The target is a polyketide cyclase/dehydrase from Actinomycetes.

Target sequence: MSVARFTAHREIAAPADAAWRLVTDWTAHGRWVPLTTVWVRSGDGGAGTVFVGRSGVGRAAFDDVMEVVRFEPPTATRAGTAGIVHVGRVVLGTAEVQVVPLPGDRCRVRWTEDIALVSRQLSRPLLPALVLGGRLSFGHVLAQVARELEGAAPAPPAG

Starting minibinder sequence: MSEEDKEDFKEFNKFATKIFDGLLKTVDDKRDLIAFAVILGMVAAPTGNKLFERLIEKIKKKF

Here is the predicted structure of the unmutated complex.
Amino acid sequence: MSVARFTAHREIAAPADAAWRLVTDWTAHGRWVPLTTVWVRSGDGGAGTVFVGRSGVGRAAFDDVMEVVRFEPPTATRAGTAGIVHVGRVVLGTAEVQVVPLPGDRCRVRWTEDIALVSRQLSRPLLPALVLGGRLSFGHVLAQVARELEGAAPAPPAG
Amino acid sequence: MSEEDKEDFKEFNKFATKIFDGLLKTVDDKRDLIAFAVILGMVAAPTGNKLFERLIEKIKKKF
């Protein structure tokens, strides 16, 4: 199966724990990812959580079902890491979110996706578009995350 | 948005339309075509490009 692998990253002028809470607030992704609503199906946001992204408009939509398989918040000196698997009917693969503390109450967020479409015969012709489009989309998402952290009130406490 | 990002989005939109026209010829499942139209449209949406709407119209014409 052909896999589209892409990475986006961004330095953010905010503490690692603030960035971590925001990027792992899975529902919040619905306001950054175009045409998308995200909700938690089960779990508290940590390991074992299942969340769903529905992308599209009305009946012209699909569900991307995801499970959090690793959830290790950052400390003052260690990176936080979350691992996610795509387990739905359209998109399969894995994602990793990393939040690395930097000096001066700053951090670096890295988001890596290794995804494939369930349709094996179609994954190949879409592969270059998925790689390029993924880099662009997640770069845009991280820019929105940075805007919220650098110019907004603190994120809500974790539940 | 950087000037490099703008050029990459332009290239993506052109490429995406060509790929989707091929998919219309070879993919039978309407739900799969809708999913692909959504995926491609999500990439284009930040630039204000109406790619999603155009791809949906192409699907409607086929079915």

Every structure and binding outcome here comes from computation, not from experiment.

The first variant is Gly41→Arg + Phe52→Arg. In the binder, Gly41 on helix 2 just grazes target Leu35, while Phe52 on helix 3 rests against target Leu35 and Val57. Given these changes, predicted binding drops, and the starting sequence remains the parent. The variant cannot be placed reliably on the target. Two long, charged side chains probably suit this nonpolar patch poorly, though their effects cannot be separated.

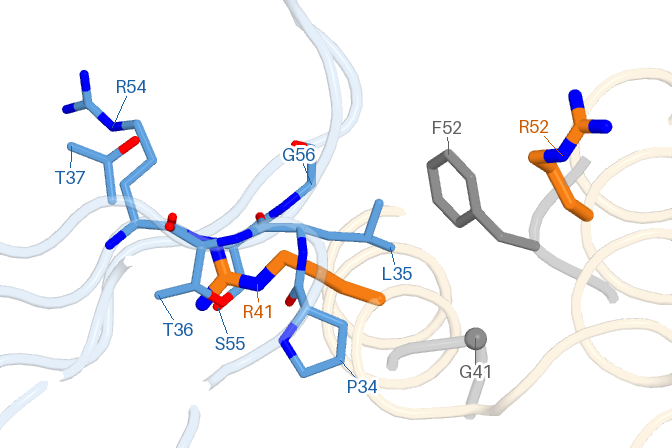
Gly41→Arg + Phe52→Arg laid onto the parent's pose near target Pro34, Leu35 and Ser55, with old side chains gray, new ones orange and target residues blue. The close-ups each come from a single predicted structure, whose polar contacts are dashed; the discussion ignores those that don't recur across predictions.

Asp5→Glu lengthens an acidic side chain on helix 1 that has no consistent contact with the target. As far as predicted binding goes, the change is neutral, and it is not kept. Glu5 finds no steady partner in this model either.

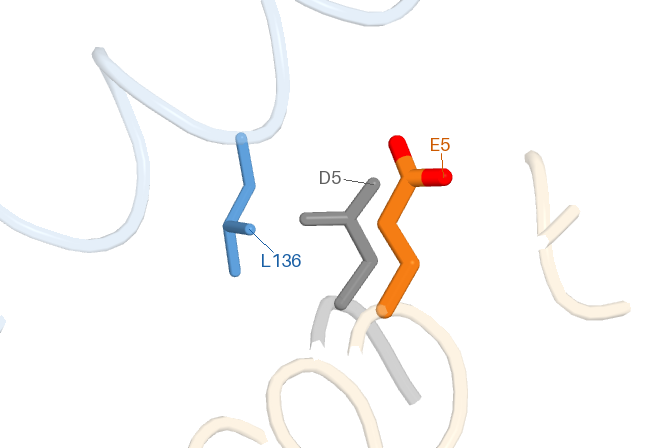
Asp5→Glu, shown with target Leu136.

Val43→Leu enlarges a helix 2 residue that sits against target Gly133. Computed affinity stands above that of the parent sequence, and Leu43 is carried forward. Leucine keeps the glycine contact and also reaches target Leu130. A glycine leaves a shallow hollow on a helix surface, which the longer side chain plausibly fills better. Contacts shift elsewhere too: binder Leu23 picks up target Pro125, for example, while binder Met42 leaves target Leu35.

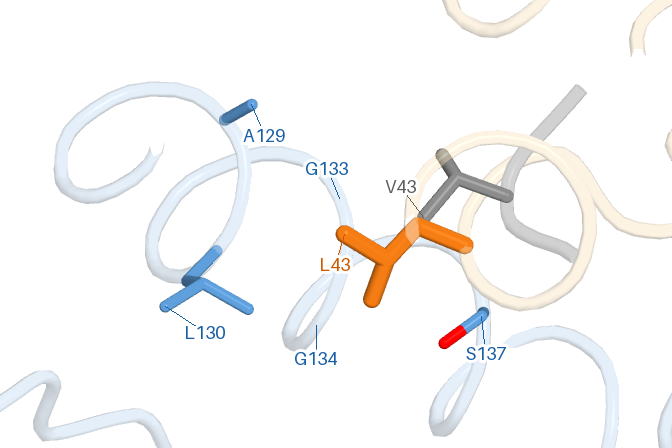
Val43→Leu beside target Leu130, Gly133 and Gly134.

Met42→Arg + Leu43→His alters neighbors on helix 2. Met42 lies against target Ser55 and Phe62, and Leu43 against target Leu130 and Gly133. This variant is expected to bind less avidly than the parent sequence and is set aside. Arg42 forms a hydrogen bond to target Ser55 and a salt bridge with target Asp64. His43 retains the leucine's partners and adds a backbone hydrogen bond with target Ser137. These bonds may not repay the cost of stripping water from two polar groups, but neither change is tested alone.

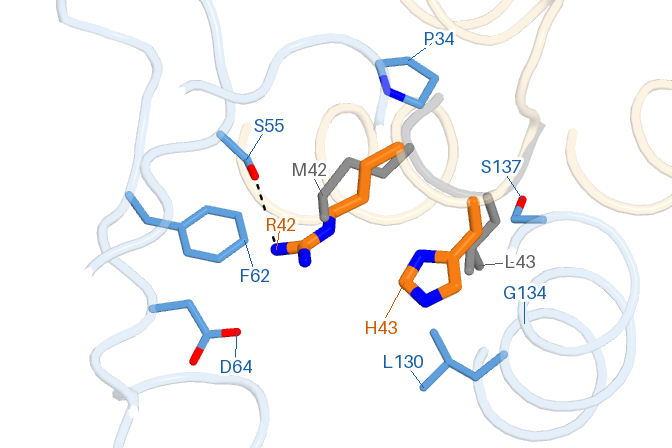
Met42→Arg + Leu43→His among target Ser55, Phe62, Asp64, Leu130 and Ser137.

Leu23→Tyr puts an aromatic ring on helix 1, where leucine touches target Pro125. The modelled binder is neither tighter nor looser, so Leu23 stays. Tyrosine spreads over target Gln121, Leu122 and Pro125 and hydrogen-bonds to the Gln121 backbone, while binder Ala45 loses touch with target Pro34. The broader local footprint brings no evident net benefit.

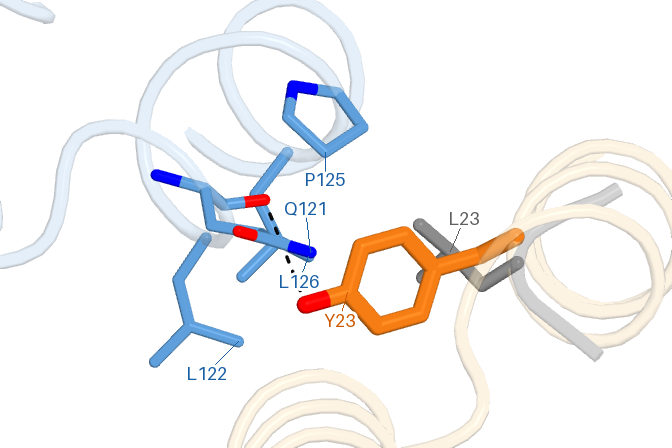
Leu23→Tyr with target Gln121, Leu122, Pro125 and Leu126.

Phe9→Arg replaces a helix 1 ring that lies across target Leu136, Ser137 and His140. Predicted binding falls, and Phe9 is retained. Arginine makes a hydrogen bond to the backbone of target Leu136 but does not reproduce the packing, which suggests that the broad nonpolar face of the ring is what counts here.

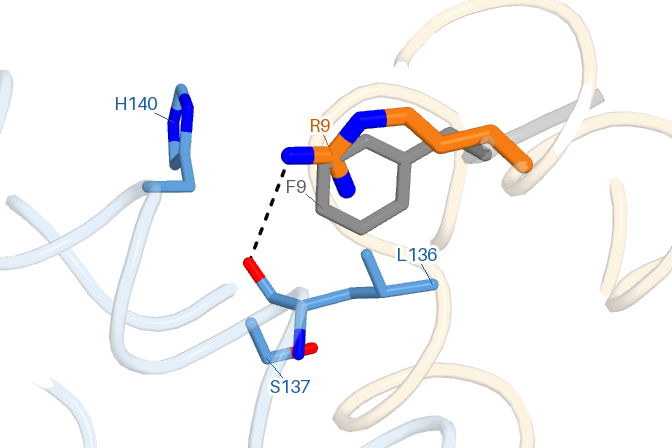
Phe9→Arg next to target Leu136, Ser137 and His140.

Gly41→Ala + Ala45→Gly adds a methyl group on helix 2 and removes one from the following loop. Gly41 is at the edge of contact with target Pro34 and Leu35, and Ala45 sits against target Pro34 and His140. For computed binding, the pair is neutral and is not adopted. Each new residue only brushes those same neighbors, so little seems to depend on either methyl, unless their effects cancel.

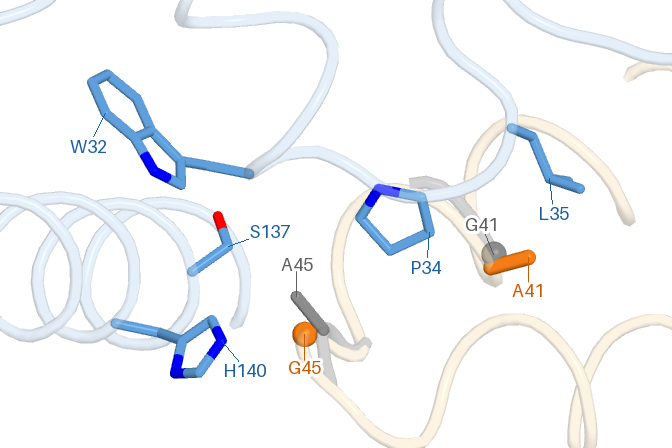
Gly41→Ala + Ala45→Gly near target Pro34, Leu35 and His140.

Phe9→Lys + Leu43→Lys changes two residues facing the same target helix, the first at Leu136, Ser137 and His140, the second at Leu130 and Gly133. Predicted affinity stands far below that of the parent sequence, which is kept. No dependable pose emerges, so there are no new contacts to inspect. The likely trouble is that two hydrophobic anchors give way at once to charges that are costly to bury.

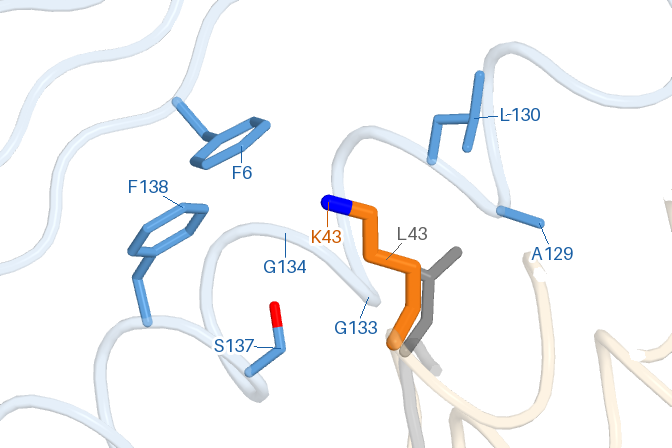
The Leu43→Lys change of the pair, with target Leu130, Gly133, Gly134 and Ser137.

Asp5→Glu now comes up on the parent sequence carrying Leu43, where Asp5 still has no steady target partner. This time the binder is expected to bind more avidly, and Glu5 is carried forward. The glutamate hydrogen-bonds to target His140, and binder Met42 gains contact with target Val33. The extra methylene presumably supplies the reach. Since the same change is neutral alongside Val43, its value may depend on a small difference in how the binder sits.

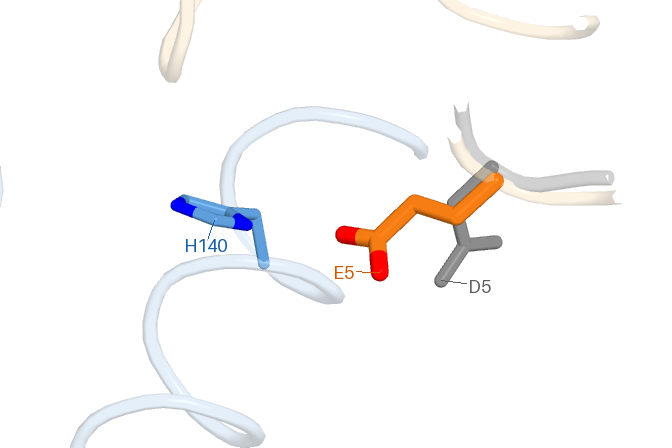
Asp5→Glu, shown with target His140.

Phe36→Ala removes a helix 2 ring that contacts target Leu122, Pro125 and Leu126. The prediction is a far tighter binder, and Ala36 joins the parent sequence. Alanine itself touches only target Leu122, but the surrounding binder residues gain: Leu23 meets target Leu122, Val27 meets target Gln121, and Asp32 hydrogen-bonds to target Ser119. For all its contacts, the ring seems to act as a wedge, holding its neighbors away from the surface.

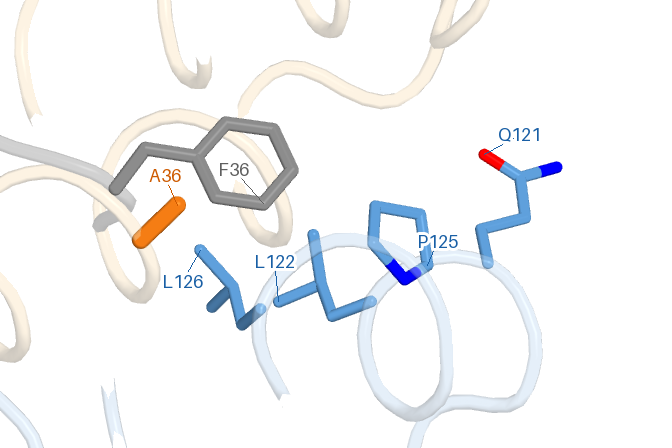
Phe36→Ala facing target Gln121, Leu122, Pro125 and Leu126.

In Ala35→Ile + Ala45→Gly, the first alanine, on helix 2, scarcely reaches target Phe62 and Leu122, and the second, in the loop, rests on target His140. Modelled binding rises, and both changes are kept. Ile35 fits against target Phe62, Val90 and Leu122, binder Met42 picks up target Phe62, and Gly45 only skims target Pro34 and His140. Filling a hydrophobic gap with isoleucine is an attractive explanation, but no variant isolates it, so the gain belongs to the pair.

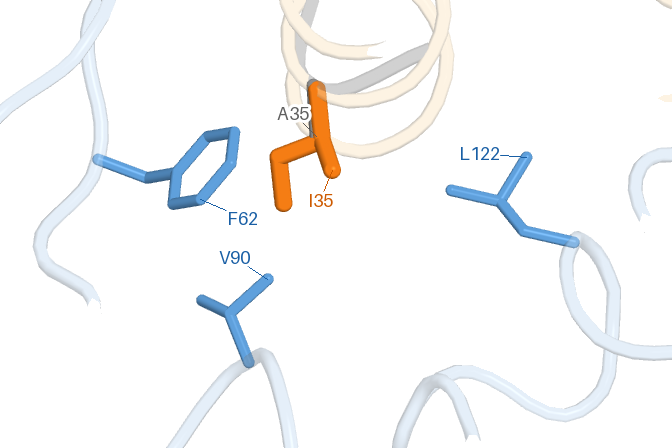
The Ala35→Ile change of the pair, with target Phe62, Val90 and Leu122.

Phe15→Leu + Met42→Lys involves both main helices. Phe15 on helix 1 covers target Pro128, Ala129 and Leu132, and Met42 on helix 2 contacts target Val33, Ser55 and Phe62. In terms of predicted binding, the combination is neutral and is not taken up. Leu15 makes only glancing contact, while Lys42 lies along target Ser55 and hydrogen-bonds to it. Either both sites are forgiving or the new bond offsets the lost packing.

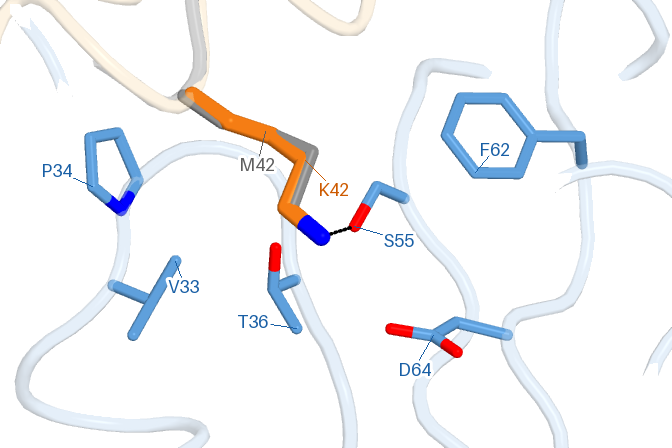
The Met42→Lys change of the pair, near target Val33, Ser55, Phe62 and Asp64.

Met42→Phe places a rigid ring where the flexible methionine meets target Val33, Ser55 and Phe62. Computed affinity is level with that of the parent sequence, and Met42 stays. The ring keeps target Val33 and exchanges the other partners for target Phe138, apparently an even trade.

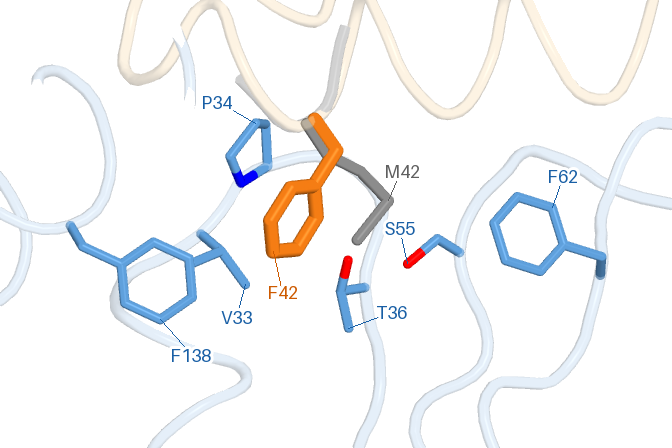
Met42→Phe among target Val33, Ser55, Phe62 and Phe138.

Met42→Tyr offers a hydroxyl-bearing ring to the same site, bounded by target Val33, Ser55 and Phe62. The variant is predicted to bind as avidly as the parent sequence, which again stands. Tyrosine retains only the contact with target Val33, so the exact packing at this position appears to matter little.

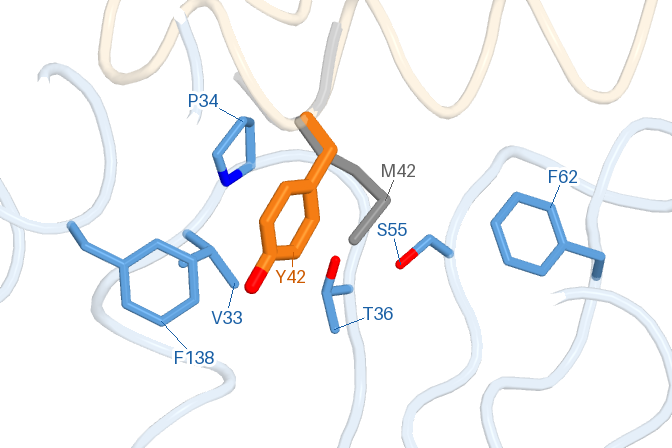
Met42→Tyr among target Val33, Ser55, Phe62 and Phe138.

Val38→Ile adds one carbon to a helix 2 residue lying over target Ser55, Gly56 and Phe62. The binder comes out neither tighter nor looser in the prediction, and Val38 remains. Isoleucine holds all of these contacts and extends to target Ala61. Valine probably covers the useful part of this surface already.

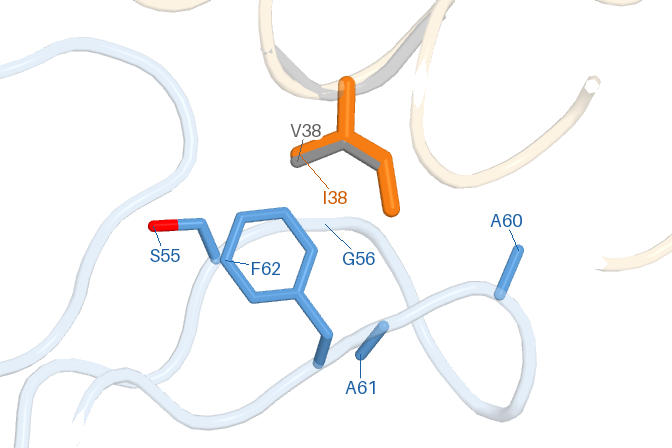
Val38→Ile over target Ser55, Gly56, Ala61 and Phe62.

Val27→Asn introduces an amide in the loop between helices 1 and 2, where valine leans on target Gln121. Expected binding stays level, and the change is not kept. Asparagine only grazes target Gln121 and Leu122, and binder Ala36 loses its contact with that leucine. The position is likely exposed enough to accept a polar group.

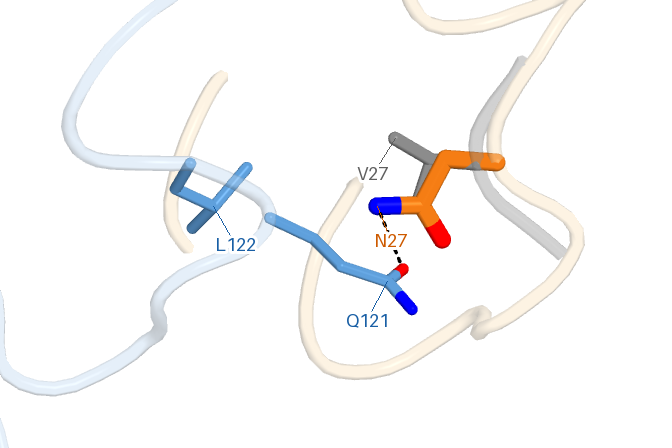
Val27→Asn beside target Gln121 and Leu122.

Leu40→Ile moves the branch point of a helix 2 side chain that touches target Leu126. The computed effect on binding is neutral, and Leu40 is retained. Isoleucine meets the same target leucine, although binder Phe15 slips off target Ala129. Either isomer seems to supply the nonpolar surface needed.

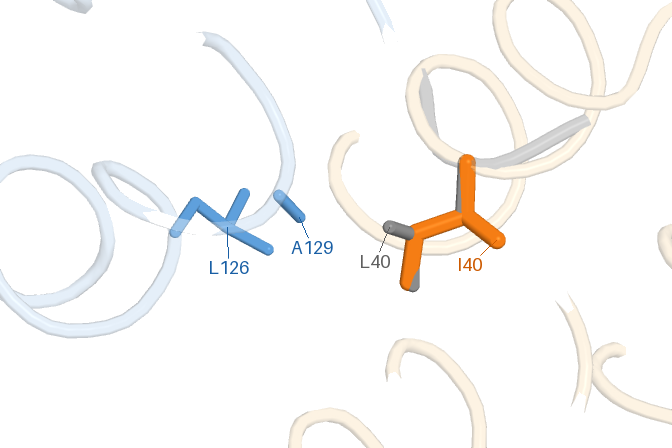
Leu40→Ile with target Leu126 and Ala129.

Asp8→Glu + Val27→Ile lengthens two side chains, one on helix 1 against target Leu136 and one in the loop against target Gln121. Predicted affinity stands level with that of the parent sequence, so neither is adopted. Both new residues keep the old partners, while binder Ala36 parts from target Leu122. The added carbons appear to find nothing further to cover.

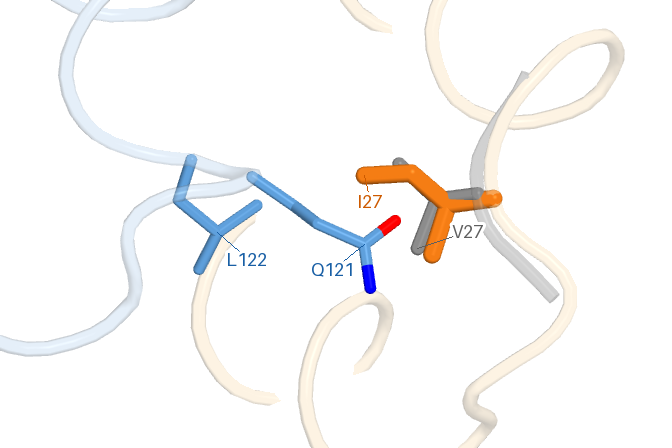
The Val27→Ile change of the pair, beside target Gln121 and Leu122.

Ala36→Tyr sets a phenol ring on helix 2, where alanine touches target Leu122. This binder is expected to bind far less avidly than the parent sequence, and Ala36 stays. Tyrosine contacts target Leu122 and Leu126 and hydrogen-bonds to the backbone of target Gln121 and Leu122. However, binder Leu23 loses both of those leucines, and binder Asp32 loses target Leu122. As with phenylalanine here, a large ring seems to make its own contacts at the expense of its neighbors.

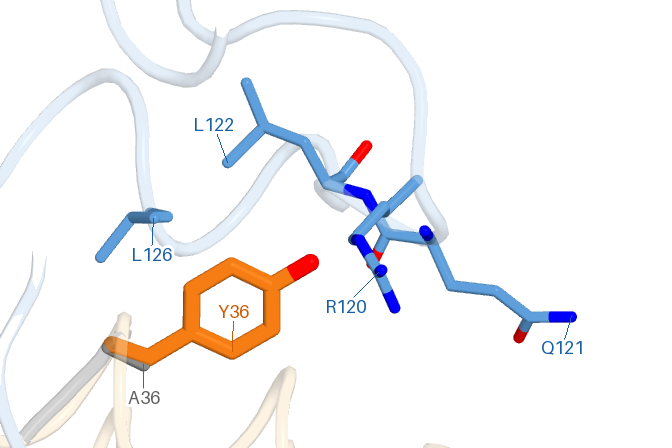
Ala36→Tyr facing target Arg120, Gln121, Leu122 and Leu126.

The best design overall carries Asp5→Glu + Ala35→Ile + Phe36→Ala + Val43→Leu + Ala45→Gly. Its interface is modelled with confidence, and its predicted binding is far better than that of the starting sequence.

Final sequence: MSEEEKEDFKEFNKFATKIFDGLLKTVDDKRDLIIAAVILGMLAGPTGNKLFERLIEKIKKKF

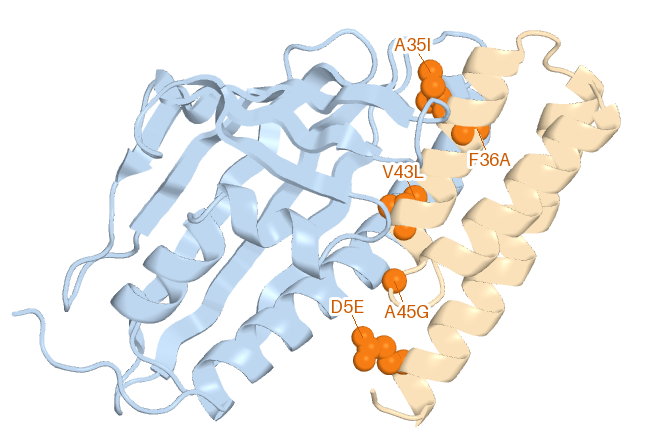
The whole final complex, with the target pale blue, the binder pale orange and the side chains that differ from the start as orange spheres.

For this target, the predictions favor a mostly hydrophobic face built from binder helices 1 and 2, with side-chain size matched to each site. Along the target helix running from Pro128 to His140, they favor an aromatic ring over arginine at binder position 9 and leucine over valine at 43, with binder Phe12 and Phe15 also lying on that helix. Position 36 is best kept small, apparently so that binder Leu23, Val27 and Asp32 can settle around target Ser119, Gln121 and Leu122. Isoleucine at 35, favored together with glycine at 45, joins binder Val38, Ile39 and Met42 around target Phe62. At the rim, glutamate at 5 can reach target His140, a benefit seen once Leu43 is present.

Binder positions 23, 27, 38, 40 and 42 accept the single changes tried, with no predicted gain. What the predictions discourage is an aromatic ring at 36, a positive charge at 9, and the paired charged or polar replacements tried at 9 and 43, at 42 and 43, and at 41 and 52. New hydrogen bonds are a poor guide by themselves, since several variants gain them while giving up nonpolar packing and are predicted to bind more weakly.